Design review of a minibinder against peptidyl-tRNA hydrolase

The starting design was a helical minibinder of 91 residues, modelled against a face of peptidyl-tRNA hydrolase rich in lysine and arginine.

Target sequence: MEREIVQYHIVNSDLIKAYNVPSSKMSVQIGHGCTIIAVEYGHTNLFKEWYGERGNKQKKIVLRGKEKELNKLIELGAIPVYDNGINHVPPGSMTEVVFPPMPKEEAPKIIKRLQIYNG

Starting design: GLSREELYIAMEKWADELINDDMIDSPEYKEKAKEFRDKLEEAYKNGASKEELIKLALDFVNTEPYIERVAYRIADDEDVLLEQFEDILED

This is the structural model for those sequences.
């Protein structure tokens, strides 16, 4: 069995609760994160292994966390995604953080205890 | 590390947050979280050690409703939980 390589997204549950952000808007923000990772990390061997042949792999796991947890994930290498004021939230709000693809077993401890985002 | 009292306070706060989290739509999960909180309160009152309190948290995170909602099994890795409890006490 091939090793699992995962692109983790962690949506800001504090923001979602405070502004009642619908999952459709969060889906767009996840899309922004995907683009950032593709542009900035698409050249790396881990990204290519994750991406597969003609993009046929691309495993993603979307979790949720409090803003405090997202800030700690940024310290560990996650990239913040900000809203430009086109949604239900204040301009410049951090809507999620996203990691470049990584082996599943290398995920930080915070990732192991976060709950899956179910919309 | 955390004192016995600090650990209890963090665990109680965590349990209350889970019980009251409206993003969790699972009665089975909330039942297990309430059972954990009840066992935690009784054990703490009766003098349970930090190790015994941690065991209750490990029992909770190994329940089926909990496992269904996370990407990883915590199993017996208490360090994952201890890091969480330290984070909860930071303001």
């Amino acid at each position: 069995m091939e090793r699992e390589i995962v692109q983790y997204h962690i949506v800001n549950s504090d923001l979602i609760k405070a502004y009642n952000v619908p999952s459709s808007k969060m889906s767009v923000q996840i899309g922004h994160g995907c683009t950032i990772i593709a542009v900035e990390y698409g050249h790396t061997n881990l990204f290519k292994e994750w991406y597969g042949e003609r993009g046929n792999k691309q495993k993603k796991i979307v979790l949720r966390g409090k803003e405090k947890e997202l800030n700690k994930l940024i310290e560990l290498g996650a990239i913040p995604v900000y809203d430009n004021g086109i949604n239900h939230v204040p301009p410049g709000s951090m809507t999620e953080v996203v990691f470049p693809p990584m082996p599943k077993e290398e995920a930080p401890k915070i990732i192991k205890r976060l709950q899956i985002y179910n919309g | 590390g955390l004192s016995r009292e600090e650990l209890y306070i963090a665990m109680e706060k965590w349990a209350d947050e889970l019980i009251n989290d409206d993003m969790i739509d699972s009665p089975e999960y909330k039942e297990k979280a309430k059972e954990f909180r009840d066992k935690l309160e009784e054990a703490y009152k009766n003098g349970a050690s930090k190790e015994e309190l941690i065991k209750l948290a490990l029992d909770f995170v190994n329940t089926e409703p909990y496992i269904e909602r996370v990407a990883y099994r915590i199993a017996d890795d208490e360090d994952v939980l201890l890091e969480q409890f330290e984070d909860i006490l930071e303001d």

Binder E17 and D21 formed salt bridges, the former with target K66 and the latter with target K17 and R64, while binder M23 lay against target S13, I16, K17, R64 and Y117. Binder Y29 hydrogen-bonded to target Q115, and binder R69 paired its backbone with that of target I116. In the loop after helix 4, A71 rested on target I61 and Y72 reached target Y8, K104 and their surroundings. The acidic helix 5 ran past target K109, R113, K72 and K68.

All structures were computed, and each change's effect on binding was likewise calculated rather than measured. Every trial was built on and compared with the current lead, initially the starting design.

Trial 1 made Q84M in helix 5, and predicted affinity stayed about the same. Methionine leaned on target R113 as glutamine had, while binder V80 lost contact with that arginine. A more hydrophobic side chain brought no evident benefit, and Q84 stayed.

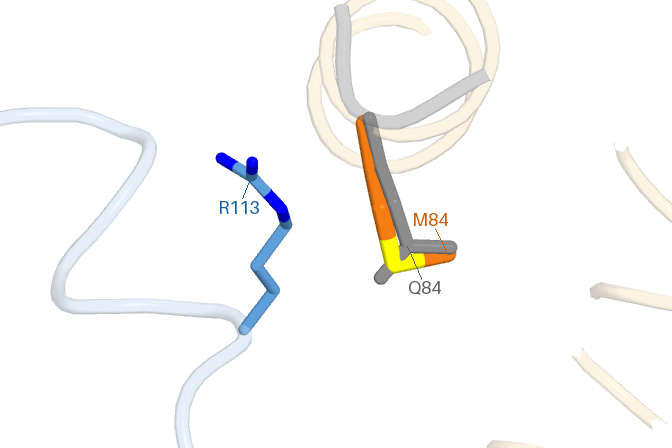
Q84M beside target R113, with the old side chain in gray, the new one in orange and the target's residues in blue. The close-ups each come from a single predicted structure, whose polar contacts are dashed; the text counts only contacts that most of the models share.

Trial 2 combined R69S in helix 4 with E83D in helix 5, and predicted affinity increased. Serine kept the backbone hydrogen bond with target I116 and added a hydrogen bond to target Q115. Aspartate preserved the contact with target K109 and the salt bridge with R113. Elsewhere, binder I74 met target K112 and binder I24 left target Q115. Removing a positive charge near a basic surface may have helped, but neither change was isolated. Both were carried forward.

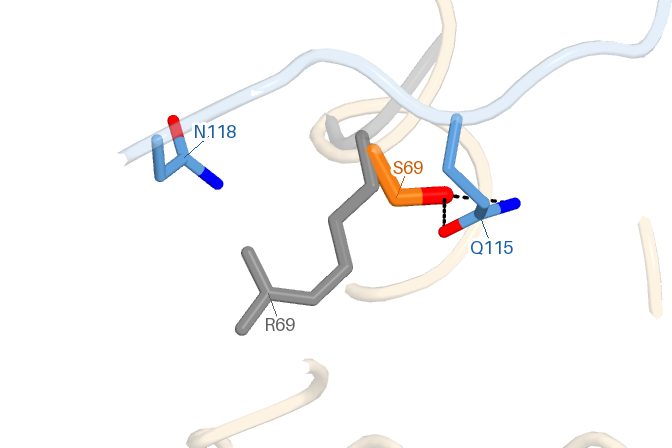
R69S with target Q115 and N118.

In trial 3, D91T at the binder's C-terminus left computed binding essentially unchanged. The aspartate's salt bridge with target K68 disappeared and threonine found no lasting partner, while binder V70 gained contact with target Q115. This terminal charge pair appeared dispensable, and the change was not adopted.

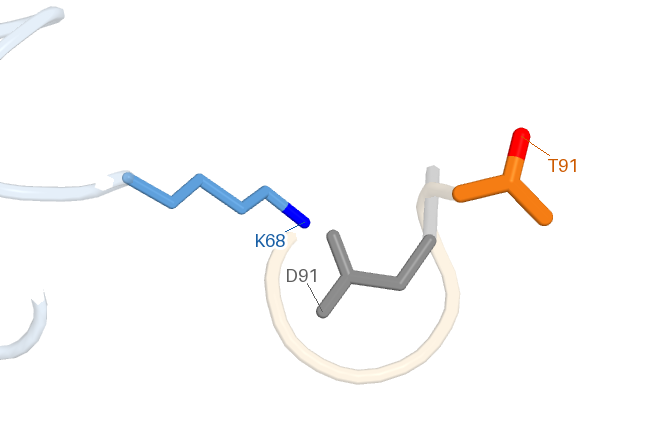
D91T with target K68.

Trial 4 paired the loop changes I74F and D91P, with little effect on predicted affinity. Phenylalanine reached target R113 as well as K112, which isoleucine already touched. Proline only grazed target K68 where aspartate had formed a salt bridge, and binder M23 lost contact with target S13. The effects may have been small or may have cancelled, and the current lead stood.

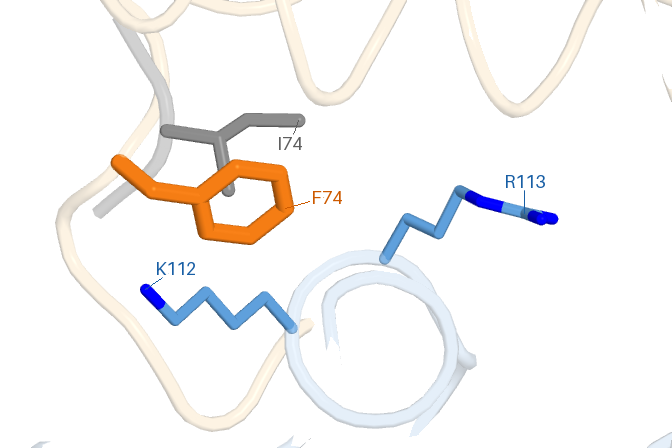
I74F with target K112 and R113.

Trial 5 put E17A into helix 1, and computed binding held about level. Alanine could not replace the salt bridge with target K66, and binder M23 again lost contact with target S13. Salt bridges often yield little net energy because water also solvates the separated charges well, which may have applied here. E17 was retained.

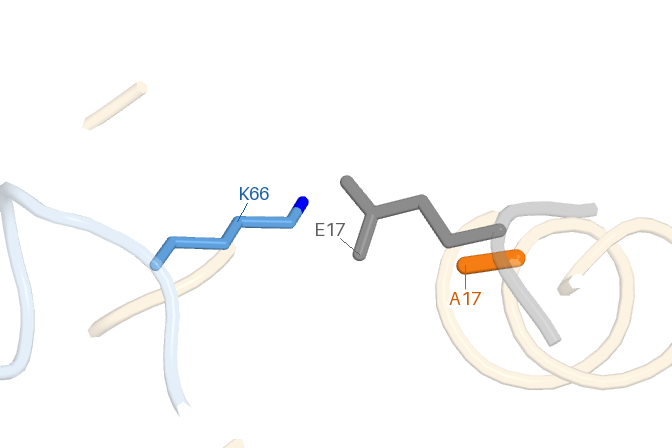
E17A with target K66.

With Y29R in helix 2, trial 6 produced a large decrease in predicted affinity. Tyrosine had hydrogen-bonded to target Q115, but the variant could not be placed reliably on the target, so its contacts were unknown. Losing the ring may have disturbed the binder's own packing, or the basic target may have repelled the arginine. The change was dropped.

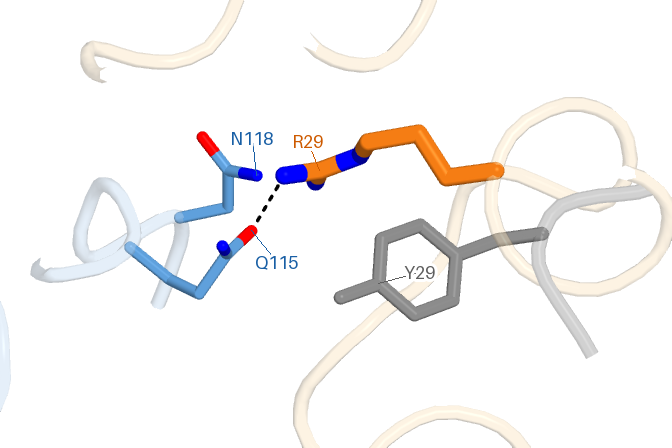
Y29R with target Q115 and N118.

Trial 7 introduced Y66M in helix 4 and A71K in the following loop, and computed binding went down sharply. Y66 had only brushed target R113 and Q115, while A71 had rested against target I61. No trustworthy bound arrangement emerged for the variant. A long, charged lysine plausibly fitted poorly against that isoleucine, though loss of the tyrosine could also have mattered. Neither change was kept.

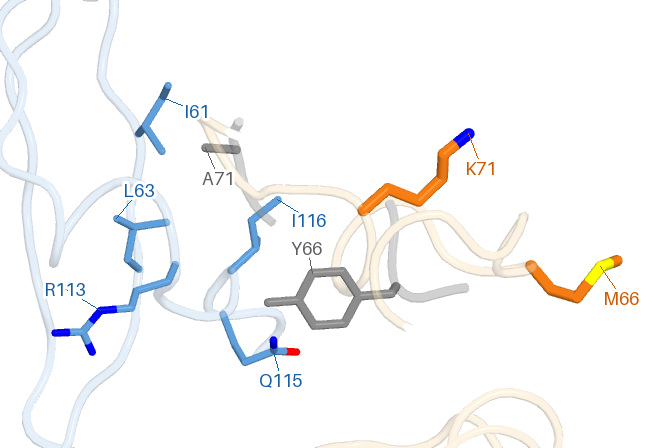
A71K and Y66M, with the variant laid onto the earlier design's pose beside target I61, L63, R113, Q115 and I116.

Trial 8 joined the loop change D21E to E90N in helix 5, and predicted affinity decreased. The longer E21 still bridged target K17 and R64 and also lay against R64. N90 lost the glutamate's salt bridge with target K72, while binder V70 gained contact with target Q115. The missing charge was one possible cause and strain from the longer acid another, but the trial could not separate them. Both changes were discarded.

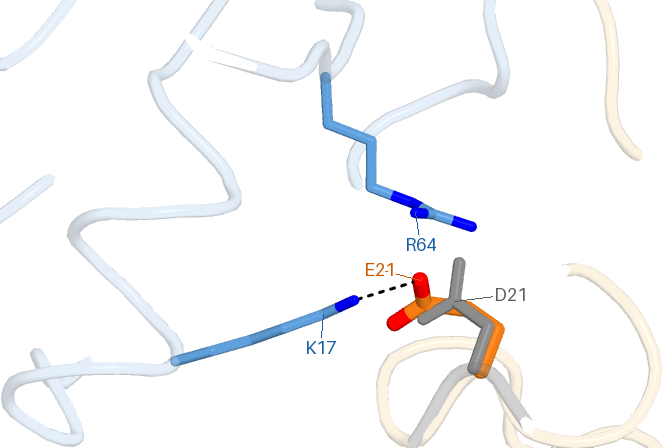
D21E with target K17 and R64.

In trial 9, D79E in helix 5 made no appreciable difference to predicted affinity. The extra methylene turned a marginal contact with target K109 into a salt bridge, whose benefit was perhaps offset by the cost of restraining flexible side chains. The current lead kept D79.

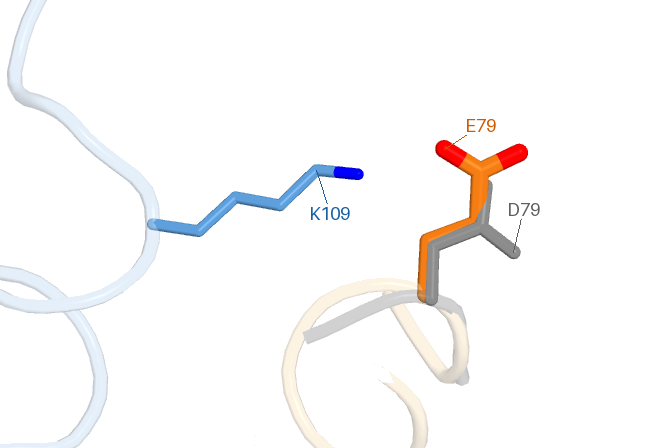
D79E with target K109.

Trial 10 tested I74H in the loop after helix 4, and computed binding remained much as before. Isoleucine had sat against target K112, whereas histidine hardly reached it. Close packing on that lysine therefore seemed unnecessary at this position. Histidine was not taken forward.

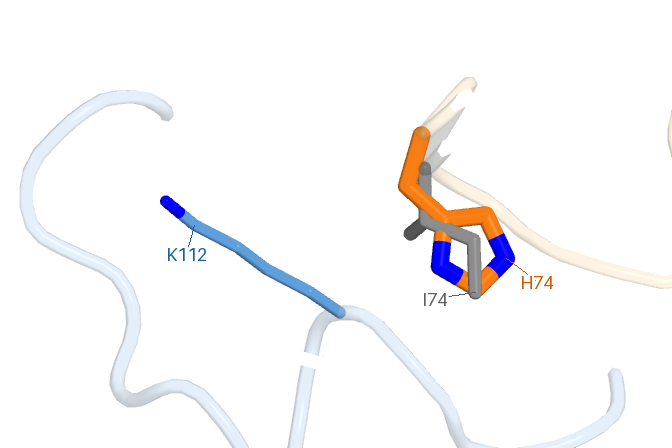
I74H with target K112.

Trial 11 made the loop change D21T, and predicted affinity decreased greatly. The salt bridges with target K17 and R64 gave way to a faint contact with R64, and binder M23 also lost target K17. New contacts, from binder V70 to target Q115 and a backbone hydrogen bond between binder A71 and target K104, did not compensate. The aspartate probably both attracted these basic side chains and helped position the loop carrying M23. It stayed in place.

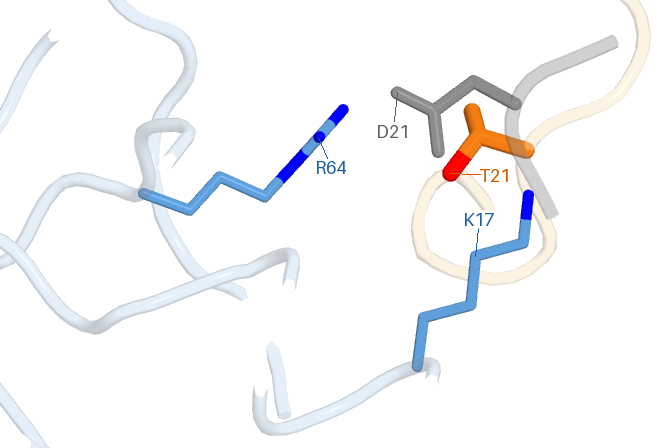
D21T with target K17 and R64.

S69G in helix 4 followed in trial 12, and computed binding went down steeply. The hydrogen bonds with target Q115 and I116 vanished and binder A71 came away from target I61, although binder D79 gained a salt bridge with target K109. Glycine still has the atoms needed for the backbone bond, so its flexibility may have let the whole segment slip. Serine was retained.

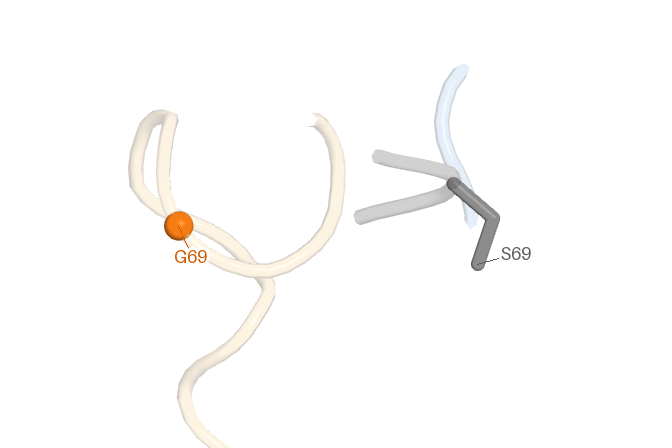
S69G, with the old binder laid onto the new pose and no target residue near enough to be drawn.

Trial 13 placed D83A in helix 5, and predicted affinity decreased. Alanine gave up the contact with target K109 and the salt bridge with R113, and binder V80 also lost that arginine. A new salt bridge between binder D77 and target K112 did not make up the difference, suggesting that the location of a charge pair mattered. D83 remained.

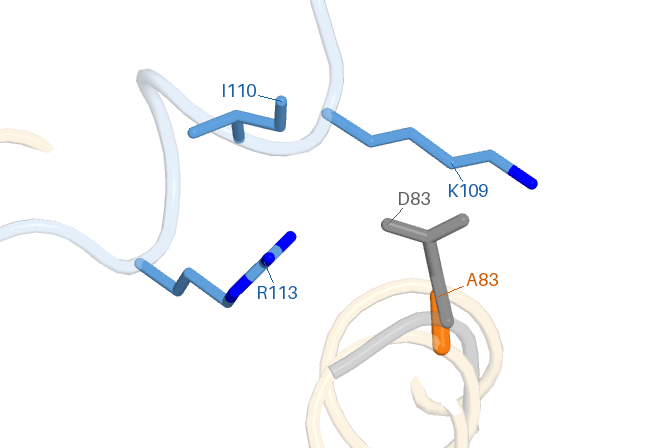
D83A with target K109, I110 and R113.

In trial 14, I74V shortened a loop side chain by one carbon, and computed binding went up. Valine only skimmed target K112 and R113, where isoleucine had rested on K112, and binder Y72 lost contact with target I111. These contacts did not explain the gain. The variant became the current lead.

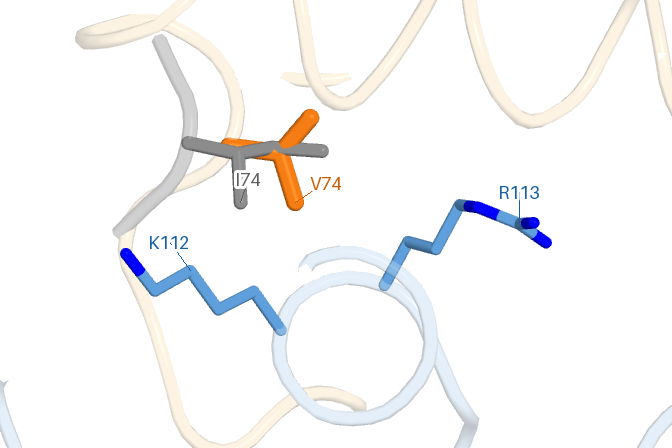
I74V with target K112 and R113.

Trial 15 made V70T in the same loop, and predicted affinity increased. Valine's packing against target Q115 became light contact along target R113, L114, Q115 and I116. Binder V80 lost target K109, and binder E90 lost its salt bridge with target K72. Threonine has a similar shape but carries a hydroxyl, which may have suited these polar surroundings, although no new hydrogen bond appeared to support that idea. T70 was carried forward.

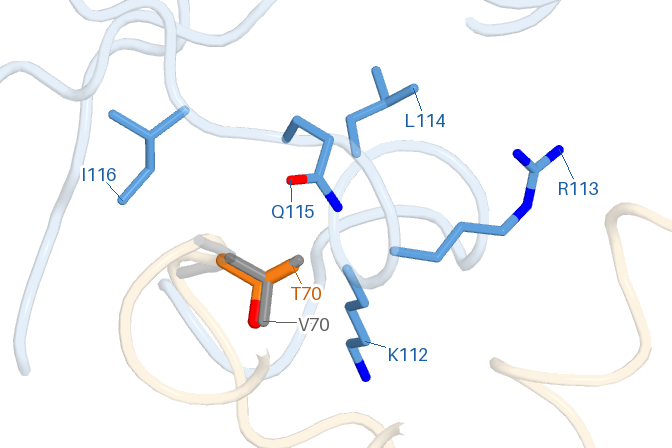
V70T with target K112, R113, L114, Q115 and I116.

With D83F in helix 5, computed binding went down in trial 16. The ring lay against target K109 and I110 but gave up the aspartate's packing and salt bridge with target R113. Binder E90 and D91 also lost their bridges to target K68 and K66, respectively. Together with the alanine result, this suggested that position 83 needed an acid more than hydrophobic bulk. The change was set aside.

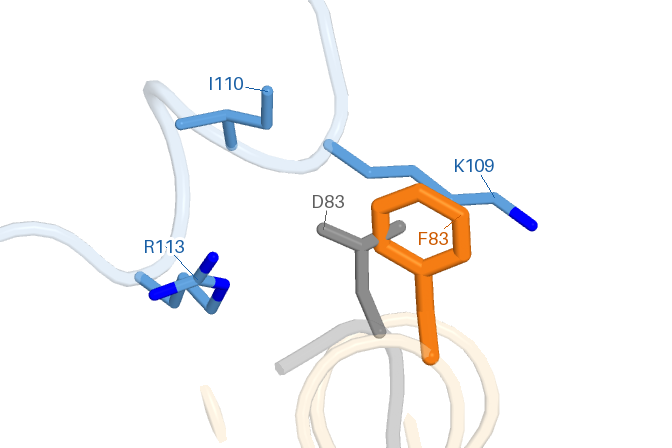
D83F with target K109, I110 and R113.

Trial 17 tried S69D in helix 4, and predicted affinity was roughly preserved. Aspartate kept the hydrogen bonds with target Q115 and the I116 backbone, settled against Q115 and added a hydrogen bond to target N118. Binder D87 also gained packing with target K68. The cost of stripping water from a carboxylate may have absorbed the benefit of these additions, and the current lead kept serine.

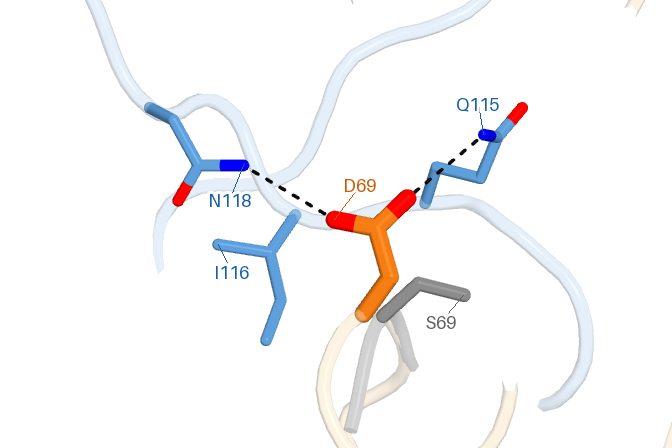
S69D with target Q115, I116 and N118.

In trial 18, the loop change A71P brought a large decrease in predicted affinity. Proline lay against target I116 instead of I61. Binder R73 gained a backbone hydrogen bond with target K112, binder T70 met target R113 and binder I24 met target Q115, while binder D91 lost its bridge to target K66. Proline restricts the backbone and lacks an amide hydrogen, so it may have forced a less favorable loop shape despite the added contacts. Alanine stayed.

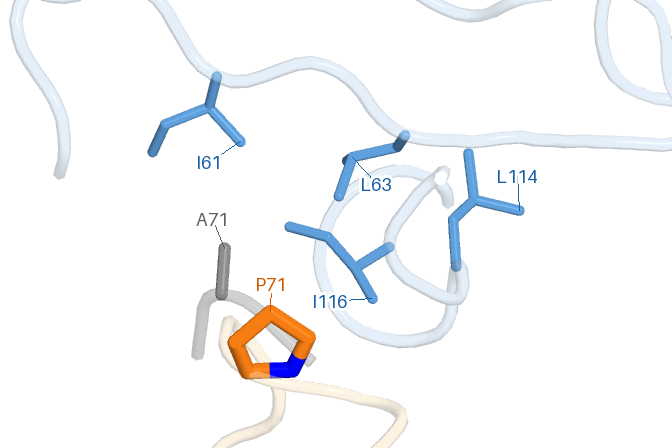
A71P with target I61, L63, L114 and I116.

Trial 19 combined the loop change M23Q with D83E in helix 5, and computed binding went down. Glutamine hydrogen-bonded to the backbone of target S13 and still touched R64, but lost methionine's packing with target S13, I16, K17 and Y117. E83 kept the salt bridge with target R113 but no longer lay against it. Binder D21 and D91 lost bridges to target K17 and K66, while binder V80, E90 and D91 gained contacts with target K109, K72 and K68, respectively. Lost hydrophobic packing was a plausible cause, but D83E also reversed part of trial 2, so the cause remained uncertain. Neither change was kept.

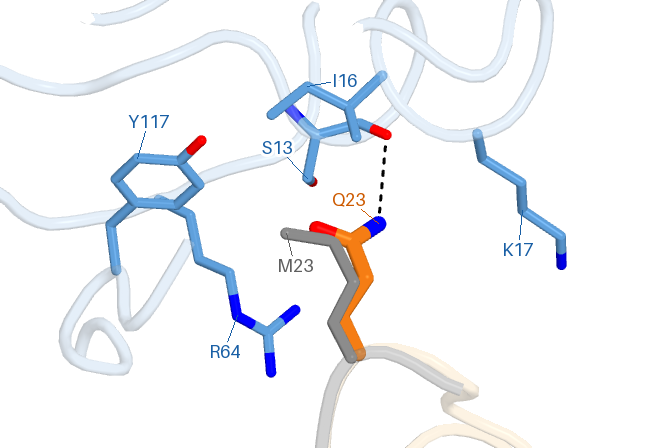
M23Q with target S13, I16, K17, R64 and Y117.

The best design overall came from trial 15 and carried R69S, V70T, I74V and E83D. Its predicted affinity was far higher than that of the starting design, and its interface was modelled with confidence.

Final design: GLSREELYIAMEKWADELINDDMIDSPEYKEKAKEFRDKLEEAYKNGASKEELIKLALDFVNTEPYIESTAYRVADDEDVLLDQFEDILED

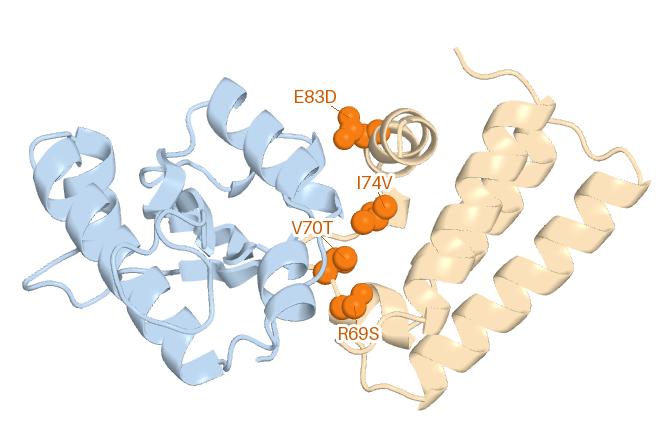
The whole final complex, with the target in pale blue, the binder in pale orange and the side chains that differ from the start as orange spheres.

Against this target, the predictions favored acids at particular sites: aspartate at binder position 21 for target K17 and R64, and an acid at position 83, aspartate in the best design, for target R113. Binder D87 and E90 supplied further salt bridges, though neither was tested alone. Removing bridges at binder positions 17 or 91, or adding one at 79, mattered little. Methionine at binder position 23 appeared to suit the patch around target I16 and Y117, on the evidence of a paired change only.

The predictions also favored compact side chains from the end of the binder's helix 4 into its loop: serine or aspartate at 69 to engage target Q115 and the I116 backbone, threonine at 70, alanine at 71 against target I61, and valine at 74. Binder Y72 hydrogen-bonded to target Y8 and the K104 backbone but was never varied. Binder Y29 was strongly preferred to arginine, even though it was not among the final design's steady contacts. The changes to avoid, by these predictions, were loss of the acid at 21 or 83, arginine at 29, glycine at 69, and proline or possibly lysine at 71.